The site on ribosome-binding factor A poses a problem of mixed chemistry. A helix rich in charged side chains runs beside exposed leucines and a valine-rich loop, so a partner has to cover greasy surface while accommodating the charges and backbone groups around it.

The target sequence is: MSVDRLVRVNELLKREIGLSLYRVITEGDFDLSAVTITKVTVSKDLAAARVLVSIRDHEEERGQMLESLMAHRGAIQKLVSSVVVLKRTPRLHFELDTSIEEGDRVLRLLTDLDPADGGAAPADSGPGAAERPAREGG

The starting binder, a 63-residue helical minibinder, is: SIETLKEILERFKAADKDEFKEIFQEFLDATKEAYDNGDDEDEIIDFQLEFSDFRYELLKKLN

The binder's second helix lies against target Val83 and the loop from Val85 to Lys87. Its third helix follows the target helix from Arg5 to Leu19. All structures and binding effects here are calculated, and only experiments could confirm them.

## Mutant 1: L49Q

L49Q is predicted to diminish binding. Leu49, on the binder's third helix, rests against target Arg8, Glu11 and Leu12, whereas glutamine only grazes these and Arg15. The likely cost is the lost nonpolar cover for Leu12 and the carbon stems of its charged neighbours.

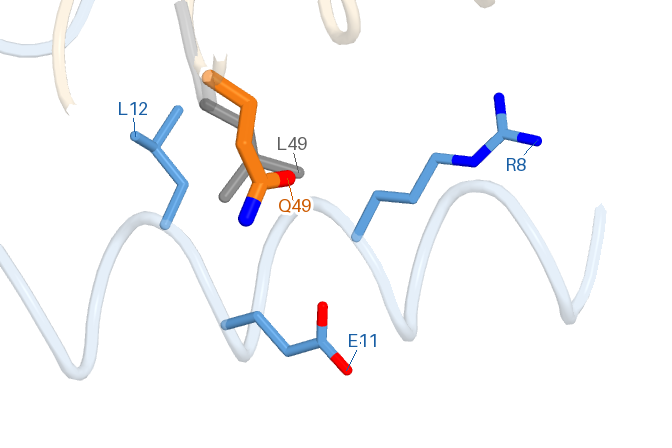
L49Q is shown beside target Arg8, Glu11 and Leu12, with the old side chain gray, the new one orange and target residues blue. Here and below, any dashes link polar atoms that lie close in one sampled model; some don't hold up in repeat predictions, and the text doesn't count them.

## Mutant 2: E41R and L49I

Together, E41R and L49I are predicted to diminish binding sharply, and no reliable complex emerges. Binder Glu41 normally forms salt bridges with target Arg5 and Lys87, so an arginine there would face like charges. Isoleucine also reshapes the contact at 49, and the two effects cannot be separated.

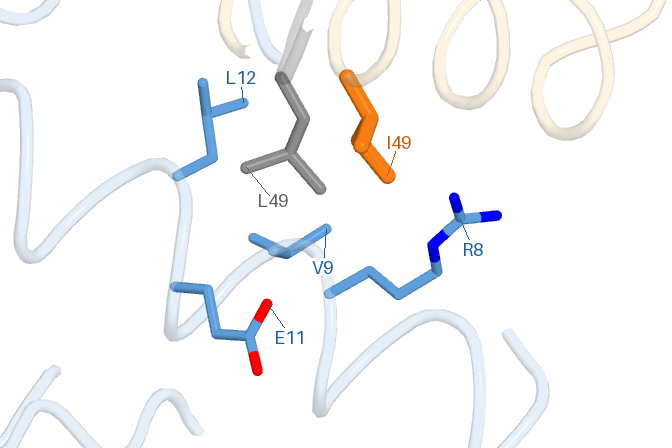
L49I is shown with target Arg8, Val9, Glu11 and Leu12.

## Mutant 3: Y35W

Y35W leaves predicted binding about the same. Like tyrosine, tryptophan on the binder's second helix lies against target Val85, Leu86 and Lys87 and hydrogen-bonds to the Val85 backbone. Either aromatic ring with a hydrogen-bond donor seems to serve.

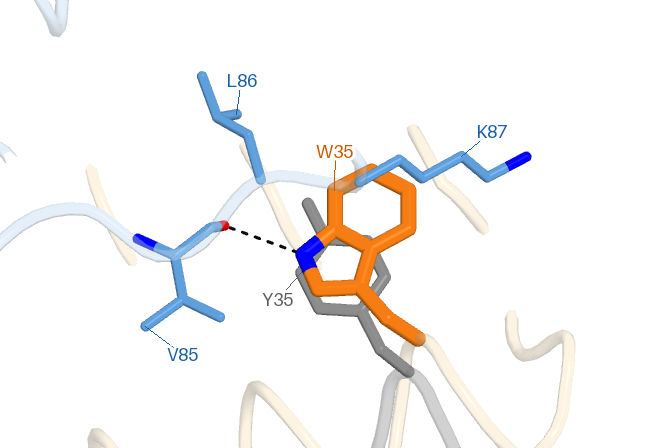
Y35W is shown with target Val85, Leu86 and Lys87.

## Mutant 4: D42S, L49Q and R55Y

The combination of D42S, L49Q and R55Y is predicted to diminish binding severely, leaving the binder without a dependable placement. It removes the charges that pair binder Asp42 with target Arg5 and Arg8, and binder Arg55 with target Glu16. L49Q alone is less damaging, which suggests that one or both of the other changes add to the loss.

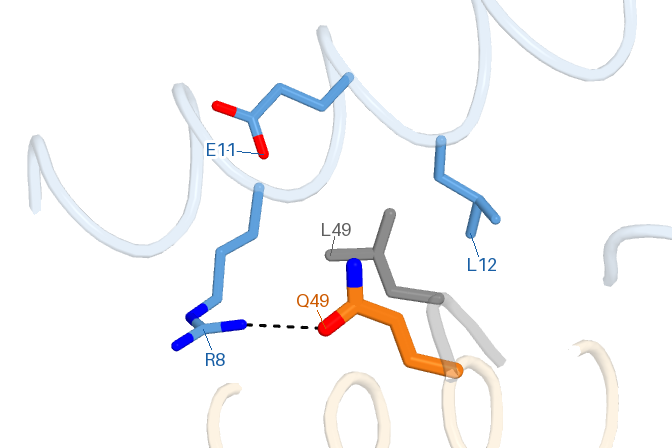
L49Q is shown with target Arg8, Glu11 and Leu12.

## Mutant 5: Y56F

With Y56F, predicted binding is essentially unchanged. Phenylalanine keeps the contact of binder Tyr56 with target Leu19, so the hydroxyl appears dispensable. Binder Asp53 settles against target Arg15 and binder Leu59 against Leu19, without net benefit.

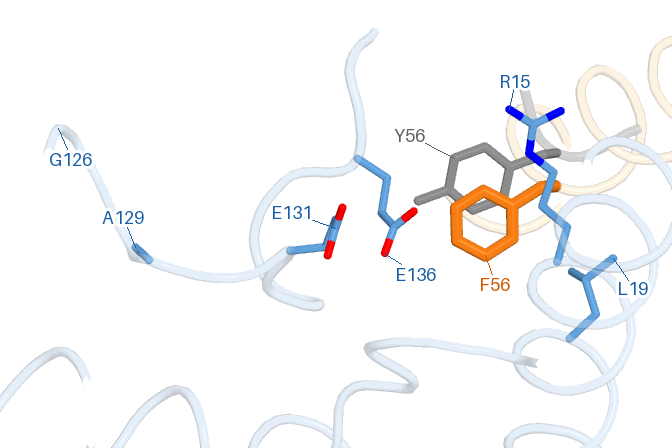
Y56F is shown with target Arg15, Leu19 and nearby residues including Glu131.

## Mutant 6: I45Q, D46I and L59I

I45Q, D46I and L59I are jointly predicted to diminish binding. Glutamine at binder position 45 still touches target Arg5 and Arg8 but loses Val9, and isoleucine at 46 touches Arg8 without the former salt bridge. Position 59 still only brushes target Leu19, while binder Tyr35 loses its hydrogen bond to the loop. Weaker nonpolar packing at 45 is one plausible cause among several.

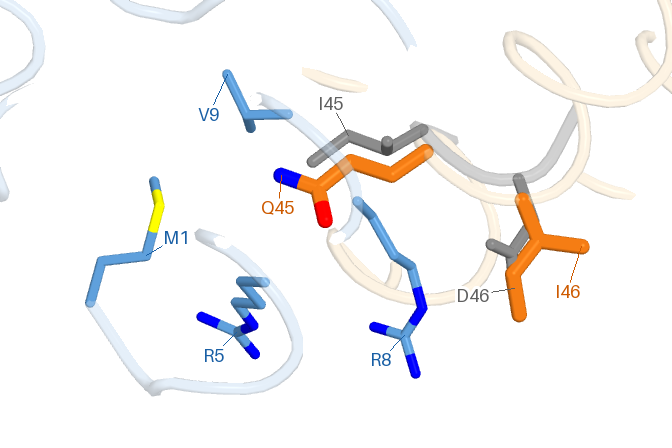
I45Q and D46I are shown with target Met1, Arg5, Arg8 and Val9.

## Mutant 7: Y56V

Y56V makes no appreciable difference to predicted binding. Even the small valine reaches target Leu19, so this contact apparently does not require an aromatic ring on the binder.

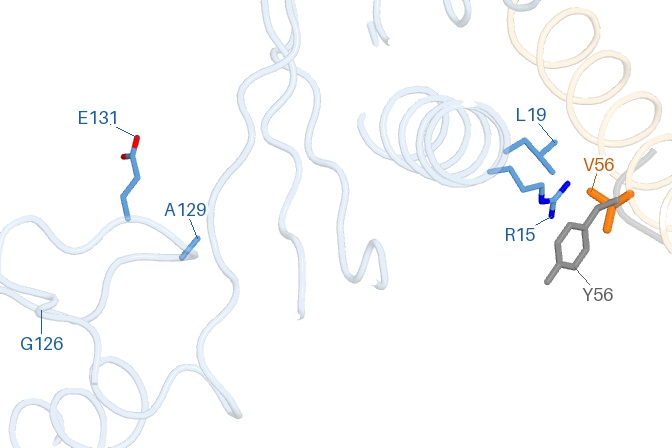
Y56V is shown with target Arg15, Leu19 and nearby residues including Glu131.

## Mutant 8: K6R, F24Y and Y35W

The mutant carrying K6R, F24Y and Y35W is predicted to diminish binding. Position 6, on the binder's first helix, has no lasting target contact in either form. Tyr24 stays on target Val83 and Trp35 keeps the loop contacts, but binder Lys32 loses touch with target Val85. Since Y35W alone is neutral, suspicion falls on the other changes or their combination, though the contacts do not settle it.

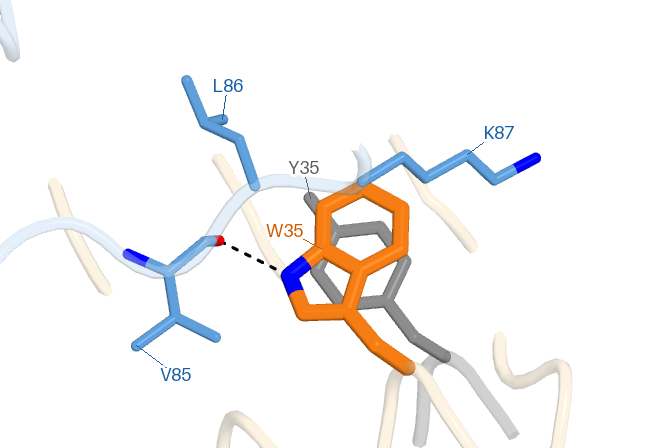
Y35W is shown with target Val85, Leu86 and Lys87.

## Mutant 9: T31Y, E41Q and L59D

A large drop in binding is predicted for T31Y, E41Q and L59D, with no trustworthy model of the complex. Tyrosine may crowd target Val85, which binder Thr31 normally touches. Glutamine removes the charge facing target Arg5 and Lys87, and aspartate puts a charge near target Leu19. Any of these could contribute.

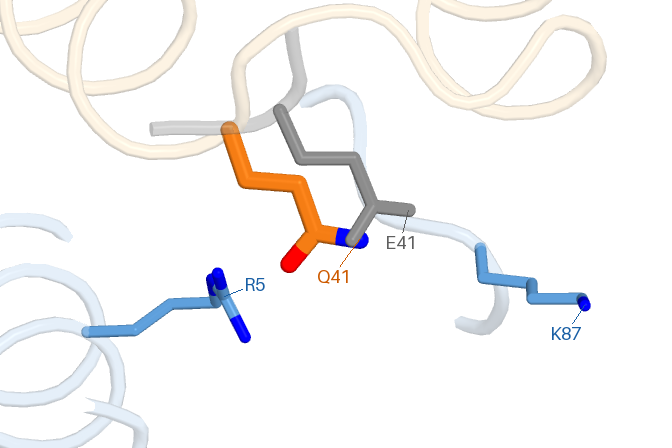
E41Q is shown with target Arg5 and Lys87.

## Mutant 10: N63A

Predicted binding holds steady with N63A. Neither asparagine nor alanine at the binder's C-terminus engages the target consistently, so the starting design remains the running best.

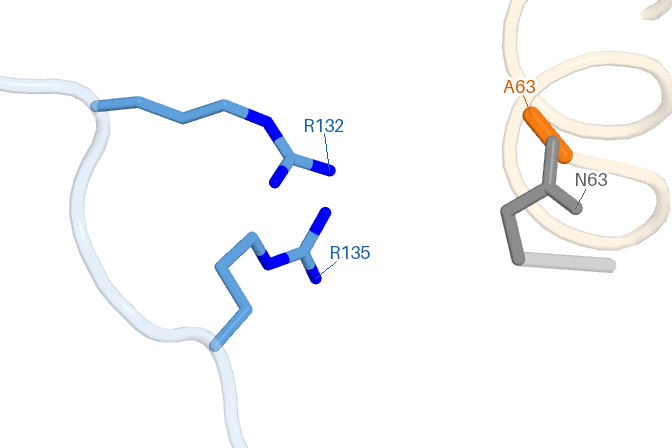
N63A is shown with target Arg132 and Arg135.

## Mutant 11: T31V, D46E and L59M

T31V, D46E and L59M together are predicted to boost binding, and this mutant becomes the running best. Binder Val31 keeps the contact with target Val85, now with a methyl in place of a hydroxyl. Glu46 retains the salt bridge to target Arg8, although binder Asp42 loses its own. Where Leu59 only skimmed target Leu19, the longer methionine lies against both Leu19 and Tyr22. Better nonpolar coverage is a reasonable explanation, but no single change is isolated.

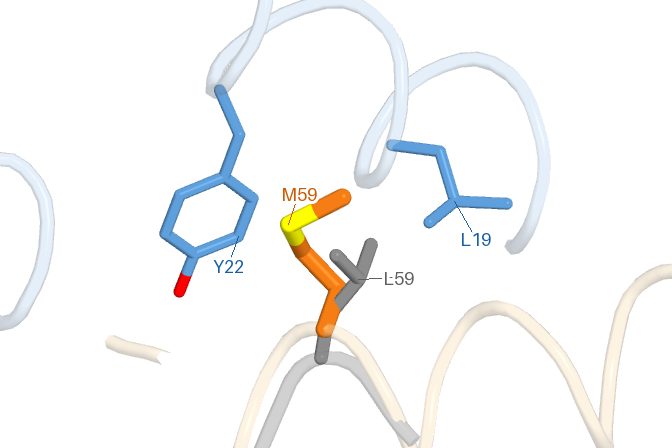
L59M is shown with target Leu19 and Tyr22, with the old binder overlaid on the new pose.

## Mutant 12: N63D

N63D is predicted to diminish binding relative to the new running best. Neither residue makes a stable target contact, and the only loss is the distant packing of binder Glu41 against target Arg5. The contacts offer no clear explanation.

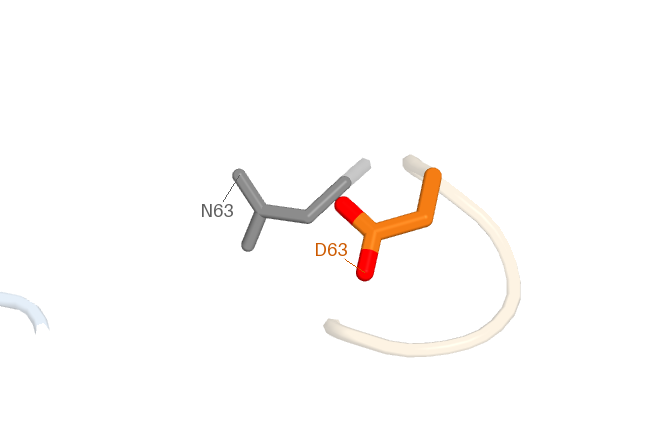
N63D is shown with the old binder overlaid on the new pose and no target residue close enough to draw.

## Mutant 13: I45L, Q48E and L49K

Combining I45L, Q48E and L49K is predicted to diminish binding greatly, and no convincing pose is found. Binder Gln48 normally touches target Leu12 and Val85 and hydrogen-bonds to the Val85 backbone, and glutamate lacks its amide donor. Lysine at 49 would bring positive charge near target Arg8, while leucine alters the shape presented to target Val9. The blame cannot be apportioned.

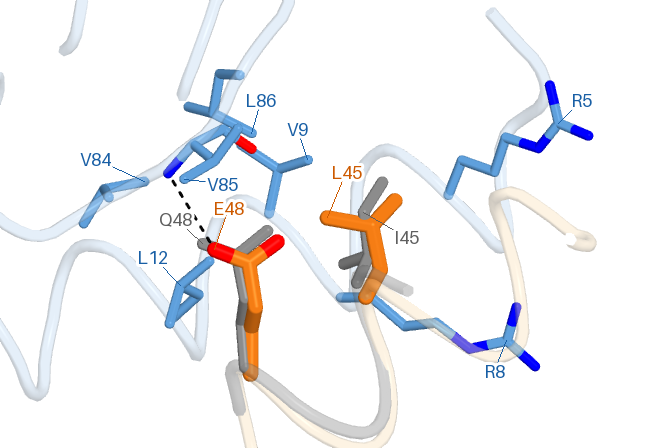
I45L and Q48E are shown with target Arg5, Arg8, Val9, Leu12 and Val84 to Leu86.

## Mutant 14: E46S

E46S is predicted to boost binding and is carried forward. Binder Glu46 lies against target Arg8 and forms a salt bridge with it, whereas serine simply makes a hydrogen bond. A charge is evidently unnecessary here. A short polar side chain may satisfy the arginine with less flexibility to give up, and with less repulsion from nearby binder Asp42.

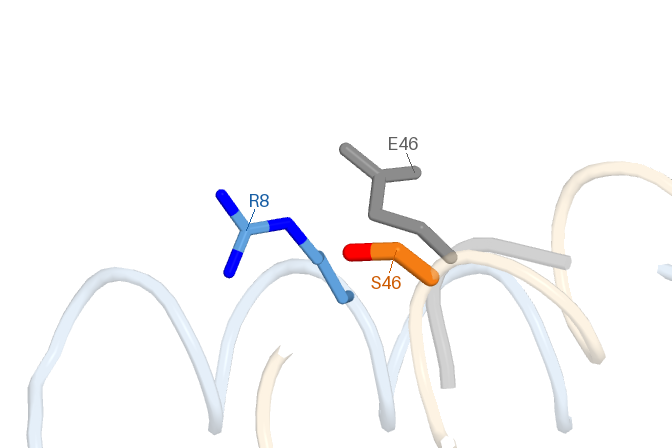
E46S is shown with target Arg8.

## Mutant 15: Y35W and S52A

The pair Y35W and S52A is predicted to boost binding further, giving a new running best. Binder Trp35 preserves the loop contacts. Ala52 gives up serine's hydrogen bond to target Glu16 but sits against both Arg15 and Glu16. Binder Tyr56 gains contact with target Gly18, while binder Glu41 no longer packs against target Lys87. Alanine may favor the helix and a closer fit, and Y35W was neutral in the starting design, but S52A is not tested alone.

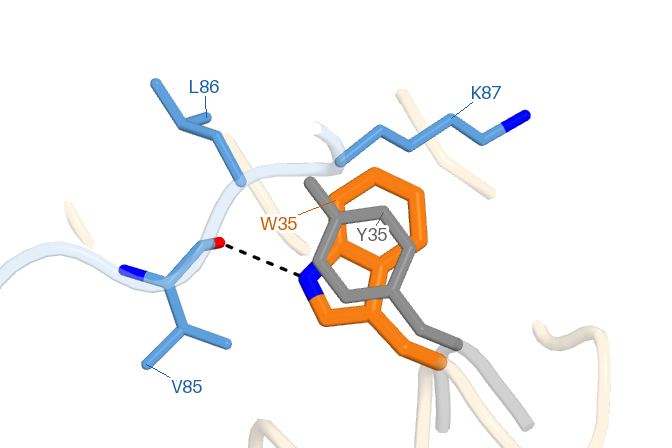
Y35W is shown with target Val85, Leu86 and Lys87.

## Mutant 16: Y56V

On this background, Y56V leaves predicted binding much as it is. Valine keeps target Arg15 and Leu19 but loses Gly18, while binder Leu49 and Asp53 gain packing against Arg15, perhaps in compensation. The running best retains Tyr56.

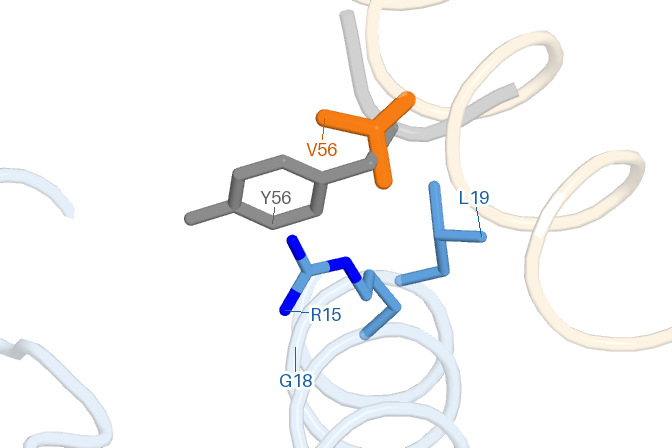
Y56V is shown with target Arg15, Gly18 and Leu19.

## Mutant 17: D42E, L49Y and M59W

Introducing D42E, L49Y and M59W is predicted to diminish binding. Binder Asp42 pairs with both target Arg5 and Arg8 in the running best, but glutamate only grazes Arg5. Tyr49 adds target Arg15 to leucine's contacts, Trp59 stays on target Leu19 and Tyr22, and binder Ile45 loses target Leu86. The broken salt bridges may matter, and the larger rings do not rescue the combination.

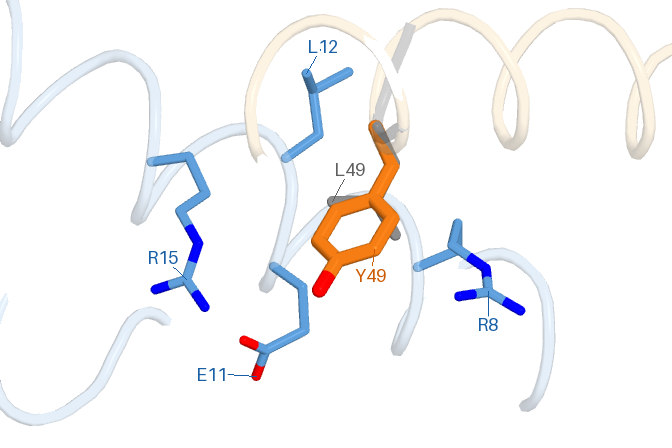
L49Y is shown with target Arg8, Glu11, Leu12 and Arg15.

## Mutant 18: Q48F and N63V

Q48F with N63V is predicted to diminish binding substantially, and the binder shifts on the target. Phe48 touches target Leu12 and Val84 but loses Val85 and the backbone hydrogen bond. Val63 loses the contact that Asn63 has by now made with target Tyr22. Binder Trp35 also leaves Val85, Glu41 loses its salt bridge to target Arg5, and Ile45 leaves target Arg8. New contacts, such as binder Leu28 with Val85, do not compensate. A bulky ring at the centre could plausibly displace the binder, though N63V may contribute.

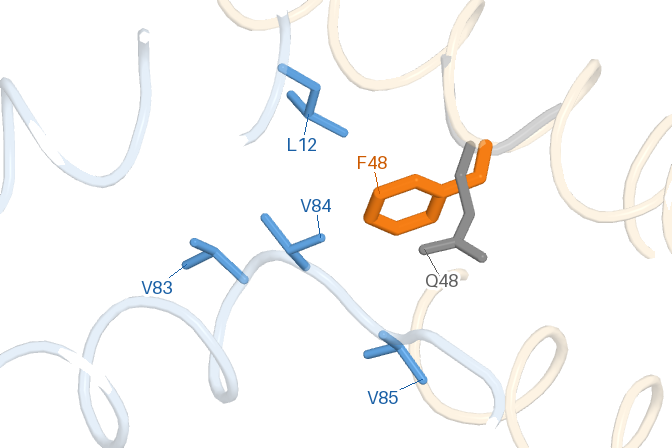
Q48F is shown with target Leu12, Val83, Val84 and Val85, with the old binder overlaid on the new pose.

## The final design

The best design overall is mutant 15, carrying T31V, Y35W, D46S, S52A and L59M relative to the start. It is predicted to bind far better than the starting design, and its interface is modelled with confidence.

Its sequence is: SIETLKEILERFKAADKDEFKEIFQEFLDAVKEAWDNGDDEDEIISFQLEFADFRYELMKKLN

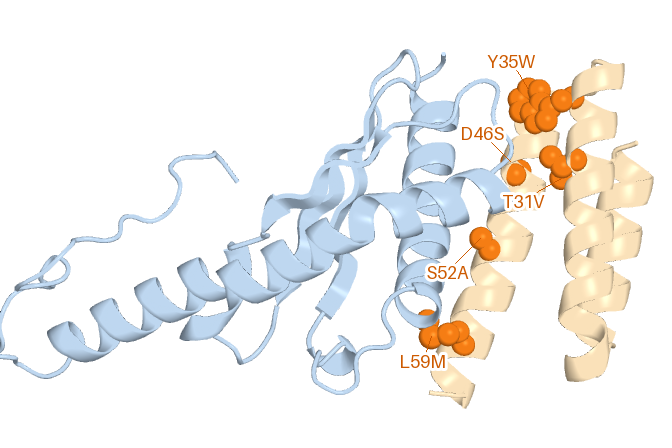
The final complex is shown with the target pale blue, the binder pale orange and the side chains that differ from the start as orange spheres.

## What this target wants

The predictions favor a nonpolar core with well-placed polar anchors. Binder Phe24, Leu28 and Val31 cover target Val83 and Val85, while Ile45 and Leu49 cover Val9, Leu12 and the neighbouring side-chain stems. The target's Val85 backbone is met by Gln48 and by tyrosine or tryptophan at 35. Further along, the favored design has alanine at 52 and methionine at 59, the latter reaching target Leu19 and Tyr22. Position 56 accepts tyrosine, phenylalanine or valine.

Around this core, the models favor keeping binder Glu41 and Asp42 opposite target Arg5, Arg8 and Lys87, with Asp53 facing target Arg15 and Arg55 facing target Glu16. More charge is not always better, since serine outperforms glutamate at 46.

The clearest things to avoid are glutamine at 49 and aspartate at 63, each unfavorable on its own. Removing or reversing the charge at 41, replacing Asp42, Ile45 or Gln48, and putting other residues at 49 also look risky, although that evidence comes only from combined changes.